# Side-chain substitutions in a minibinder against a Neolewinella DUF2059 protein

The target was a DUF2059 domain-containing protein from Neolewinella. The site was a largely helical surface, rich in methionine and other nonpolar residues and interspersed with glutamines and acidic side chains.

Target sequence: MKHIILPLLFLSFLSLNAQDTKPQSDSDLDAKITELLKLSGAEAQFSTIIDQMLDMQKMNPLYSDALSKDFWDEFTKEVHQTGYKSLLPDMIQLYKEHFTEEELDHQIAYMSNPLTQKIVAKQPALMQASMSVGAEWGQEIAAKITDKLQQALEERN

Starting sequence of the 66-residue minibinder: LFPSFLPLFALFQEFNQEIERMIKDYKKNGGDGDDDDLEKKIKKALFKALAAAFLIVYTSSFSSDS

Modelled complex:
């Protein structure tokens, strides 16, 4: 009954599966995503948004009594020097969760096109201009609301 | 007409409320804590808001292209 099954089966299972090295696709994927973000101008966009948001926040009365000019100068310097680098691991992880390597390779090829790069170089200025247009629309809407409220108060009298 | 304006405005408002709360809580505790501790908390909140604003703008820049 008894002992026909044997060491061949046992040897086959132990040696091959335990010794396989996993591919380093994760580190290669990280490098691809880092390159894609560089080609996309992500760091330049980050710097532009930082400058615009910090300029708005420095003028907020909530902060003028609590935070010194030295605080803002130091924070701005720190964010421009290390802020994007500290965010990069989270962005890499986000891209790994949403894109395959084939999709990333396609995006890199698209972004490497010289005309695409010319367009990418325009994004900071376009974003800045778009925020100015948005602020102008907000002022017009606020003025219309104020006029309607004033008319309503006068009609009640 | 960029849809990113509305989320940035909402994010900015939420961030200002959070910072106001932090300053108010610091003053309620008599300010006995280190001023460096309040500044570190504000720096963390600022960076989170800036990172969120960047992600909103960056992803919105590519969302309509197909």
């Amino acid at each position: 009954m008894k002992h026909i099954i044997l060491p061949l089966l046992f040897l086959s299972f132990l040696s091959l599966n335990a010794q396989d090295t996993k591919p380093q696709s994760d580190s290669d994927l990280d490098a691809k995503i880092t390159e894609l973000l560089k080609l996309s101008g992500a760091e330049a966009q980050f710097s532009t948004i930082i400058d615009q948001m910090l300029d708005m926040q420095k003028m907020n009365p909530l902060y003028s009594d609590a935070l010194s000019k030295d605080f803002w100068d130091e924070f701005t310097k720190e964010v421009h020097q290390t802020g994007y680098k500290s965010l990069l691991p989270d962005m890499i992880q986000l891209y790994k969760e949403h894109f395959t390597e084939e999709e990333l390779d396609h995006q890199i090829a698209y972004m490497s096109n010289p005309l695409t790069q010319k367009i990418v170089a325009k994004q900071p200025a376009l974003m800045q201009a778009s925020m100015s247009v948005g602020a102008e629309w907000g002022q017009e809407i606020a003025a219309k609301i104020t006029d309607k409220l004033q008319q309503a108060l006068e009609e009640r009298n | 007409l960029f849809p990113s304006f509305l989320p940035l405005f909402a994010l900015f408002q939420e961030f200002n409320q959070e910072i106001e709360r932090m300053i108010k809580d610091y003053k309620k505790n008599g300010g006995d804590g280190d001023d460096d501790d309040l500044e570190k908390k504000i720096k963390k909140a600022l960076f989170k808001a800036l990172a969120a604003a960047f992600l909103i703008v960056y992803t919105s820049s590519f969302s309509s292209d197909s």

All structures and outcomes were computed rather than measured, each effect being inferred by comparing predicted interfaces. Every candidate was made from the best design then available, termed the template. Substitutions always refer to the binder, and target residues are identified as such.

The starting binder met the target with two helices. Helix 1 lay against target M53, Q57, L62 and Y63, while helix 2 ran from target F71 and F75, past target F46 and L87, to target S40 and Y95.

## Helix 1 and the start of helix 2

The E39A variant was predicted to bind the target about as tightly as the template, which was kept. Binder E39 had rested against target F71, and alanine preserved that contact, although binder I19 lost touch with target L62. The carboxylate therefore appeared to contribute little.

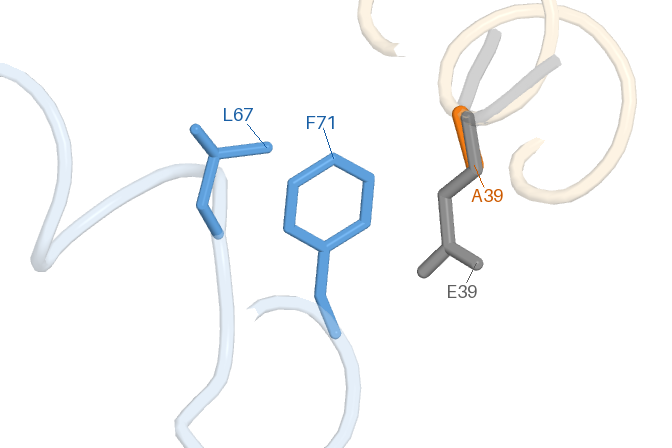
E39A beside target L67 and F71, with the old side chain in gray, the new one in orange and target residues in blue. Throughout, dashed lines are the polar contacts of just the one model drawn; a bond that most other predictions lack is treated as absent in the text.

Under F5Y, predicted affinity for the target held steady, and the substitution was not retained. Tyrosine lay against target S130 and M131 just as phenylalanine had, suggesting that this early position in helix 1 had room for a hydroxyl but no particular use for it.

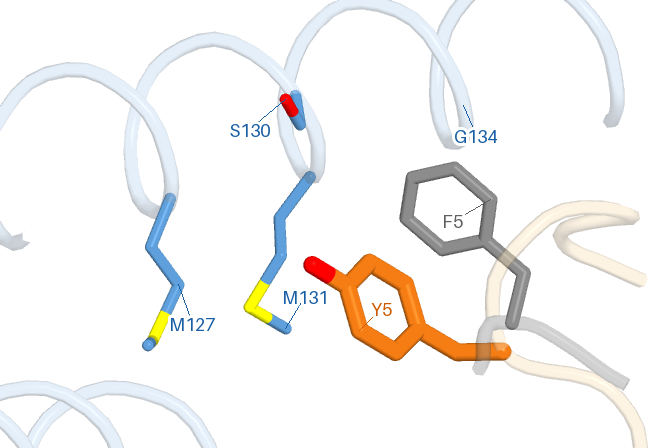
F5Y with target M127, S130, M131 and G134.

It would seem that I42W left the modelled affinity lower, and the candidate was discarded. Binder I42, in helix 2, had contacted the target loop residue L67. The variant could not be placed reliably on the target, so its contacts were unknown, but an indole may have been too bulky for the space that isoleucine occupied.

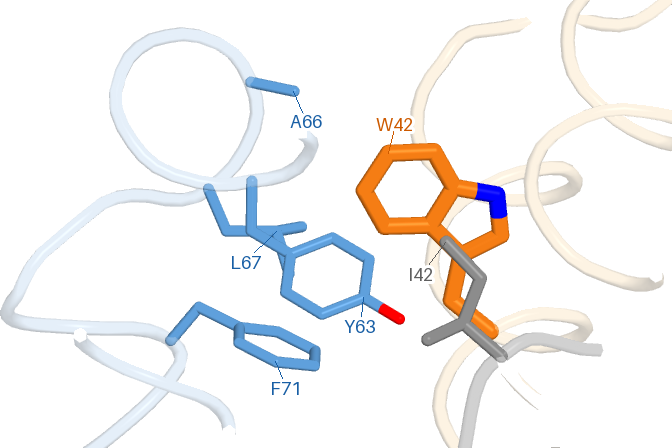
I42W with target Y63, A66, L67 and F71.

The F12L + E39V variant was expected to bind about as tightly as the template and did not replace it. In helix 1, binder L12 kept the phenylalanine's contact with target M53 but not that with target Q57, while binder V39 still met target F71. Elsewhere, binder N16 and Y58 gained packing against target Y63 and Q45, respectively, and binder I19 left target L62. Taken with E39A, this suggested that position 39 tolerated quite different side chains.

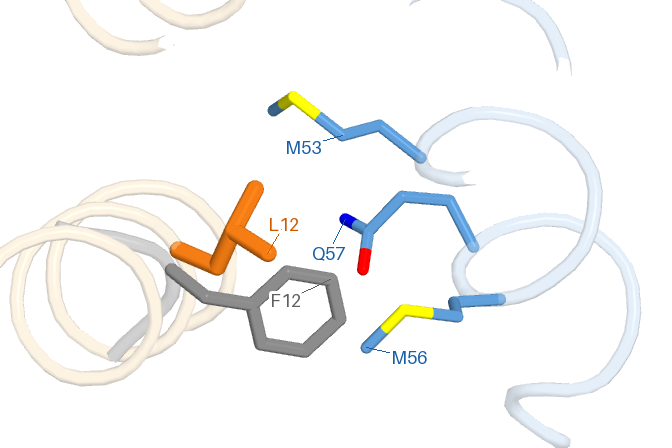
F12L with target M53, M56 and Q57.

## The far half of helix 2 and peripheral positions

Under Y58H + D65L, computed affinity went up, and this candidate became the template. Binder Y58 had been surrounded by target L37, S40, A42, M91 and Y95, hydrogen bonding to the serine and tyrosine. The smaller histidine stayed against target M91 and hydrogen bonded to target Q45 and Y95, an arrangement suited to a ring that can both donate and accept. Binder D65 had lacked a stable partner, whereas L65 formed a backbone hydrogen bond with target Y110. Binder F54 and F62 also gained contacts with target Y84 and Y95, respectively. Better seating of the end of helix 2 was a plausible explanation, but neither substitution could be credited alone.

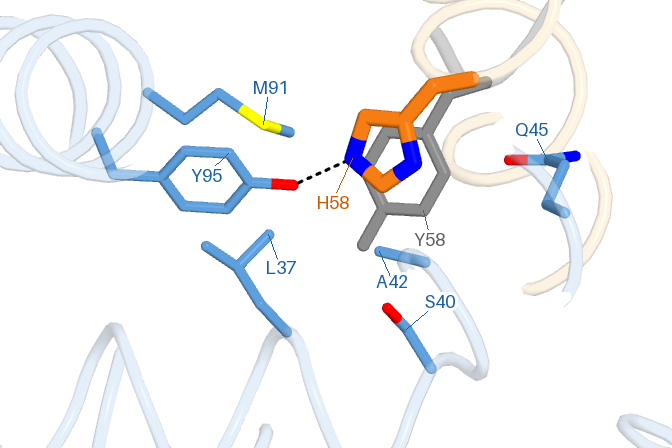
Y58H with target L37, S40, A42, Q45, M91 and Y95.

L11V appeared to leave predicted affinity where it was, and the template stood. Neither side chain made a persistent target contact from this helix 1 position, which probably explained the indifference.

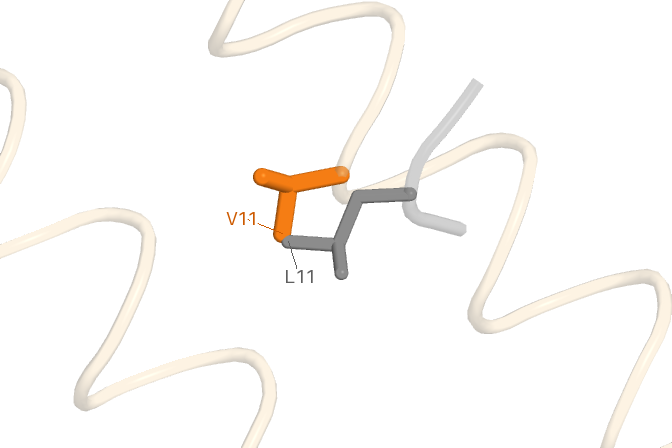
L11V, with no target residue near enough to be drawn.

The F54M variant was predicted to bind less tightly than the template and was rejected. Binder F54 had projected from helix 2 into a pocket formed by target A42, Q45, F46, Y84 and M91. No dependable binding geometry emerged with methionine. Although hydrophobic, its narrow, flexible chain may have been a poor replacement for a broad, rigid ring.

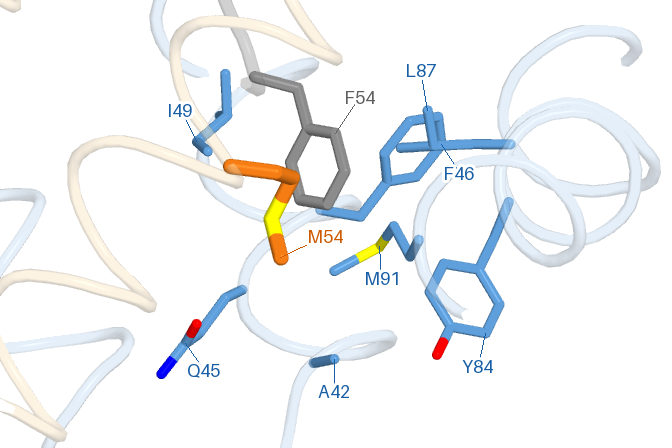
F54M with target A42, Q45, F46, I49, Y84, L87 and M91.

Under A53V, modelled affinity was essentially unchanged, so alanine was kept. Binder A53 had only grazed target I49, whereas valine packed against target I49 and M53. Binder F54 also reached target L87, while binder F15 lost target Q57. The added nonpolar contact along helix 2 apparently brought no net benefit.

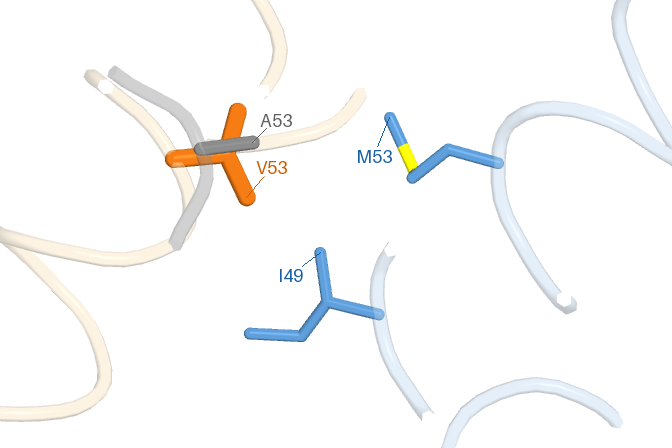
A53V with target I49 and M53.

It would seem that F54V + L65D lowered the expected affinity, and neither substitution was kept. The pair removed the ring of binder F54 from its pocket and restored aspartate at position 65, where leucine had made the backbone bond to target Y110. The resulting complex was too uncertain for contacts to be assigned. The outcome agreed with F54M in suggesting a need for the ring, although the change at position 65 could also have been responsible.

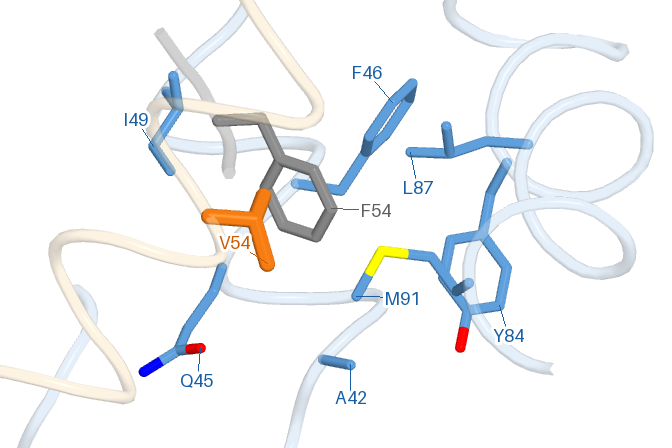
F54V with target A42, Q45, F46, I49, Y84, L87 and M91.

## The ends and flanks of helix 2

The L38F + S66Q variant was computed to bind more tightly than the template and took its place. Binder L38, early in helix 2, had made no lasting target contact, and phenylalanine just brushed target A66 and L67. At the C terminus, the hydrogen bond from binder S66 to target Q107 gave way to a marginal contact with the same residue. These faint contacts did not explain the gain, and the substitutions were not tested separately.

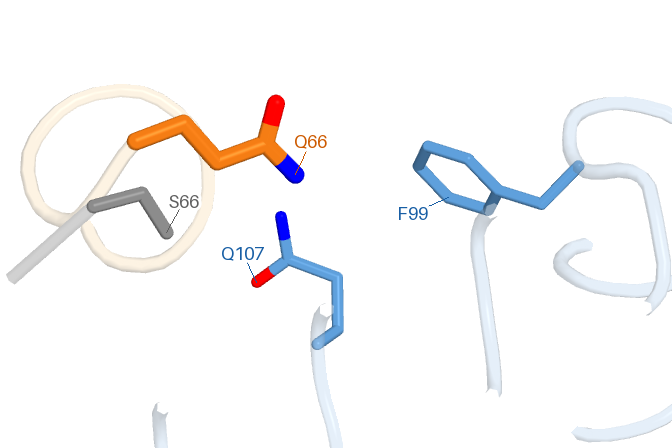
S66Q with target F99 and Q107.

Under F62M, predicted affinity rose, and the substitution was carried forward. Binder F62 had lain against target L36, Y95, F99 and Q107, whereas methionine settled against target L36 and S40. Farther away, binder F38 packed against target L67, binder N16 switched its hydrogen bond from target Y63 to target Q57, and binder I23 lost target A66. A flexible nonpolar chain may have fitted near the end of helix 2 more easily than a ring, in contrast to the same exchange at position 54.

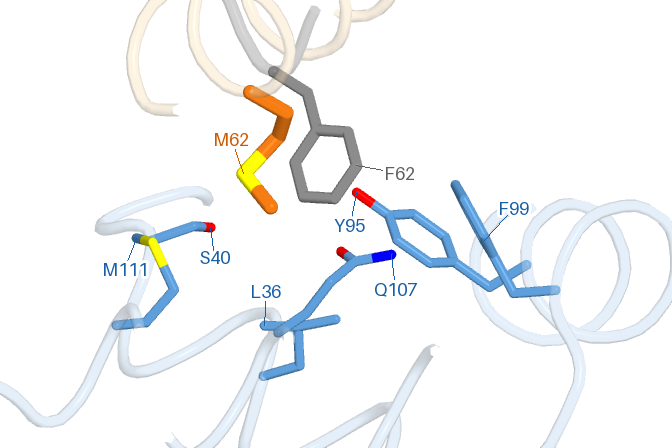
F62M with target L36, S40, Y95, F99, Q107 and M111.

K43Y + L55A appeared to leave computed affinity lower, and the template was retained. Binder K43 had packed against target F71 and F75 while forming salt bridges with target E74 and E78. Tyrosine contacted target I5, F75 and E78 but offered no positive charge, and binder A55 lost the contact that leucine had made with target M91. Binder F5 and F12 gained contacts in the stretch from target M127 to M131, while binder F15, F38 and M62 lost target Q57, A66 and S40, respectively. The decline could have reflected the missing salt bridges, the shortened side chain at position 55, or both.

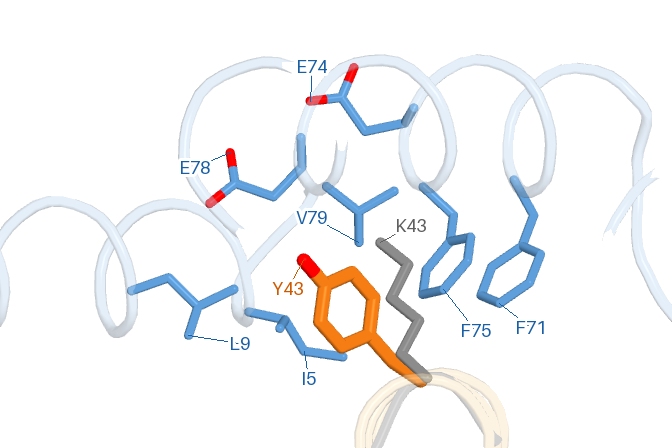
K43Y with nearby target residues, including I5, F71, E74, F75 and E78.

The S61N variant was predicted to bind about as tightly as the template and was set aside. Binder S61 had hydrogen bonded to target Q45, whereas asparagine leaned against target Q123. Target Q45 also lost its hydrogen bond with binder H58 and its packing with binder F54, but gained contact with binder V57. Binder M62 reached target M111, and binder F15 left target M53. These gains and losses may have roughly cancelled.

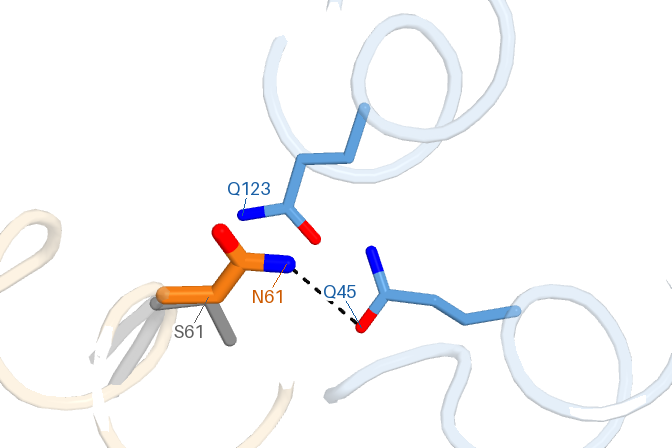
S61N with target Q45 and Q123.

Under A49M, modelled affinity went up, giving a new template. Binder A49, midway along helix 2, had touched target M53, and the longer methionine extended to target Q57. Binder L50 and V57 gained packing against target L54 and Q45, respectively. In exchange, binder F15 lost target M53, binder N16 lost its hydrogen bond to target Q57, and binder K27 lost a salt bridge to target D65. Improved packing along helix 2 presumably outweighed these losses.

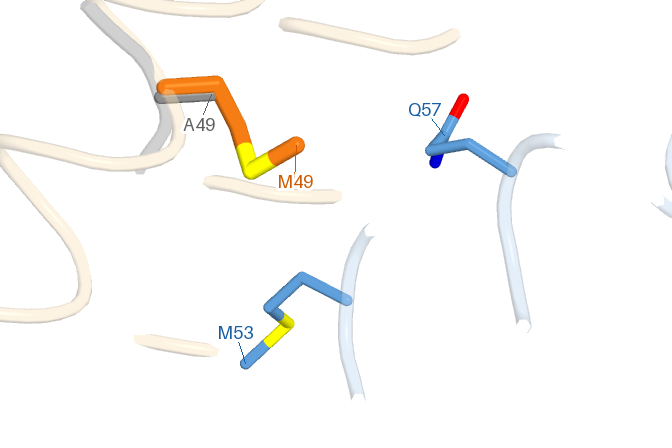
A49M with target M53 and Q57.

It would seem that S61N, made now on the template carrying M49, again left predicted affinity where it was, and serine was kept. This time asparagine hydrogen bonded to target Q123 as well as packing against it. The hydrogen bonds from binder positions 58 and 61 to target Q45 disappeared, as did the packing of binder F54 against target Q45 and of binder Q66 against target Y110. Position 61 thus appeared able to engage either target glutamine to similar effect.

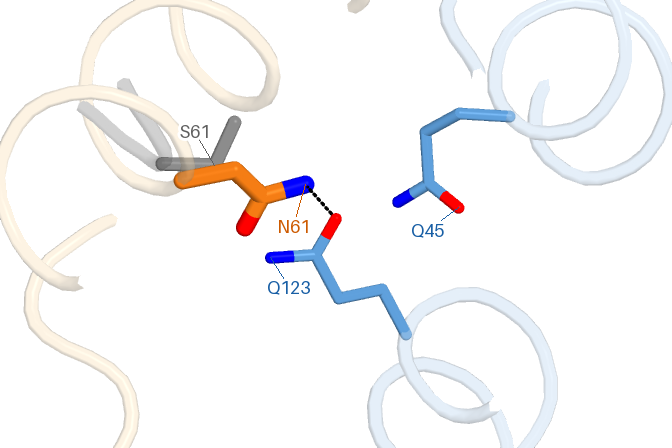
S61N beside target Q45 and Q123.

## Helix 1 and the middle of helix 2

The F15L + Y26F variant was expected to bind less tightly than the template and was dropped. Binder F15 and Y26, both in helix 1, had contacted target Q57 and A66, respectively, and neither replacement held a consistent contact. Binder I23 replaced binder F38 against target A66, binder I42 met target L67, and binder E39 came close to the like-charged target E74. Lost packing and charge repulsion were both plausible causes, and the share of each substitution remained unresolved.

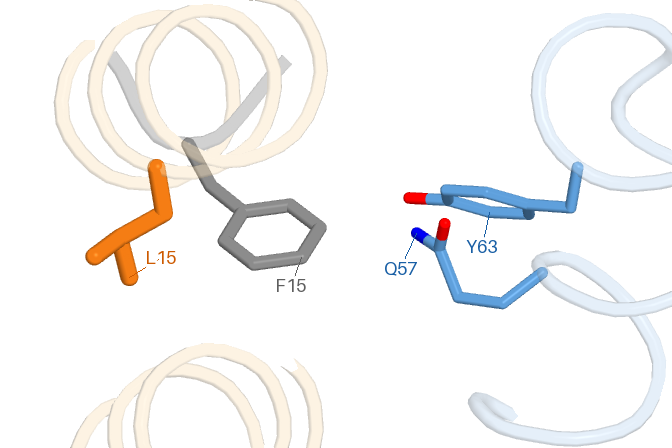
F15L with target Q57 and Y63.

Under L50I, computed affinity held steady, and leucine was retained. Binder L50 had nestled among target I50, M53, L54, F75 and V79. Isoleucine occupied the same patch, exchanging target V79 for target F46, while binder L46 and M49 gained contacts with target Q57 and M53, respectively. This hydrophobic surface seemed to accept either branching pattern at the same side-chain volume.

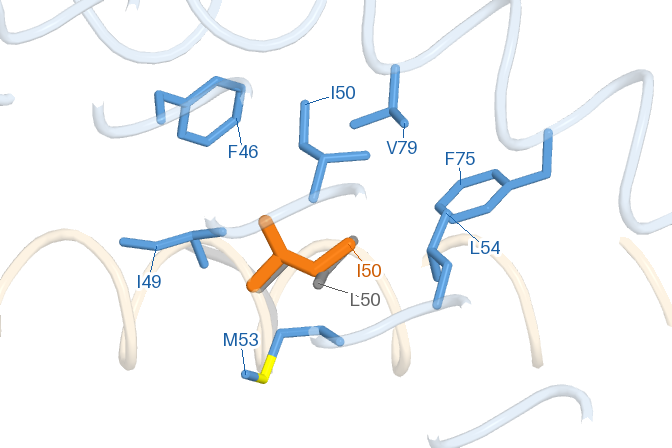
L50I with target F46, I49, I50, M53, L54, F75 and V79.

I19L appeared to leave modelled affinity unchanged and was not adopted. Binder I19 had contacted target Y63, and leucine touched target L62 as well. Binder N16 gained a hydrogen bond to target N60 and packing against target L62, and binder L46 reached target Q57, but binder I23 lost target L62. Contacts along helix 1 were probably redistributed more than strengthened.

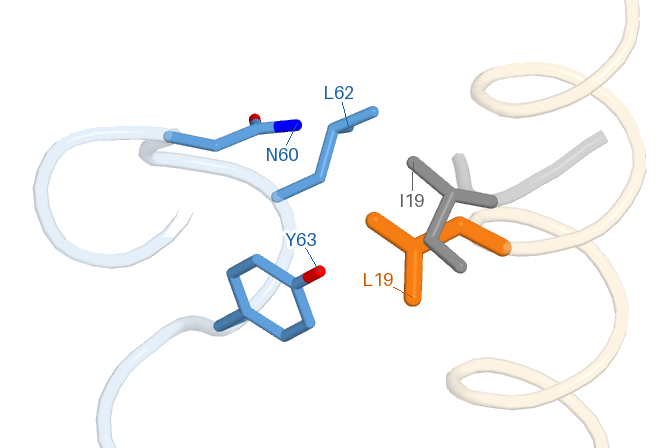
I19L with target N60, L62 and Y63.

The L46Y variant was predicted to bind less tightly than the template and was rejected. Binder L46 had sat against the aromatic cluster of target F71, W72 and F75. Tyrosine kept target W72 and F75 but traded target F71 for target Q57 and Y63. Binder N16 gained a hydrogen bond to target Y63, and binder I23 and I42 gained packing nearby, while the more distant binder V57 and Q66 lost packing against target Q45 and Y110, respectively. The larger, more polar side chain may have fitted the cluster poorly and shifted helix 2.

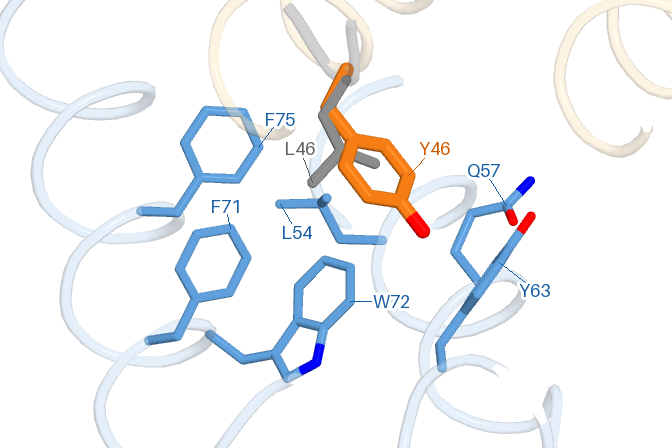
L46Y with target L54, Q57, Y63, F71, W72 and F75.

## The interface as a whole

The best design was the template established by A49M, which carried L38F + A49M + Y58H + F62M + D65L + S66Q. It was predicted to bind far better than the starting design, and its interface was modelled with confidence.

Final sequence: LFPSFLPLFALFQEFNQEIERMIKDYKKNGGDGDDDDFEKKIKKALFKMLAAAFLIVHTSSMSSLQ

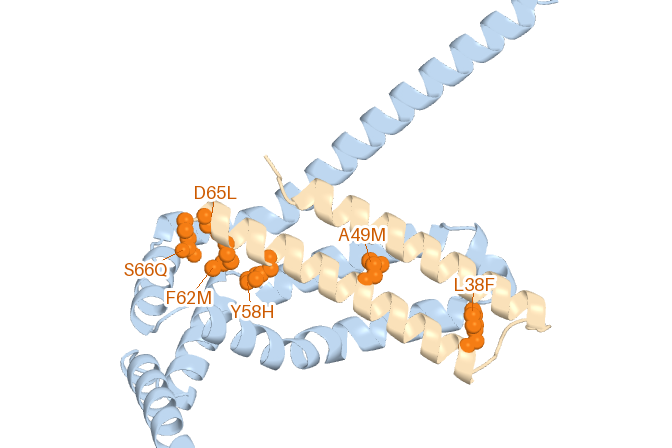
The whole final complex, with the target in pale blue, the binder in pale orange and side chains that differ from the start as orange spheres.

The predictions favored a binder whose interface was carried by a nonpolar stripe along helix 2. This comprised leucine at position 46 against target F71, W72 and F75, leucine or isoleucine at 50 against target I50, M53 and L54, and phenylalanine at 54 in the pocket around target F46 and M91. Binder F47 and A51 also belonged to the stripe but were never varied. Methionine was individually favored at position 49, beside target Q57, and at 62, against target L36, S40 and M111.

Other preferences rested on paired substitutions and were less certain. Binder H58, hydrogen bonded to target Q45 and Y95, was favored together with binder L65, which in the final model lay against target M111 and I119. Binder F38 near target A66 and L67 was favored together with binder Q66 near target Q107 and Y110. The results also supported keeping binder K43 opposite target E74 and E78, binder L55 against target M91, and binder F15 and Y26 in helix 1.

Binder positions 5, 11, 12, 19, 39, 53 and 61 tolerated the replacements tried without predicted benefit, even where new contacts formed. The predictions argued against tryptophan at 42, tyrosine at 46 and removal of the ring at 54, favoring side chains matched in size and shape to each patch over added bulk alone.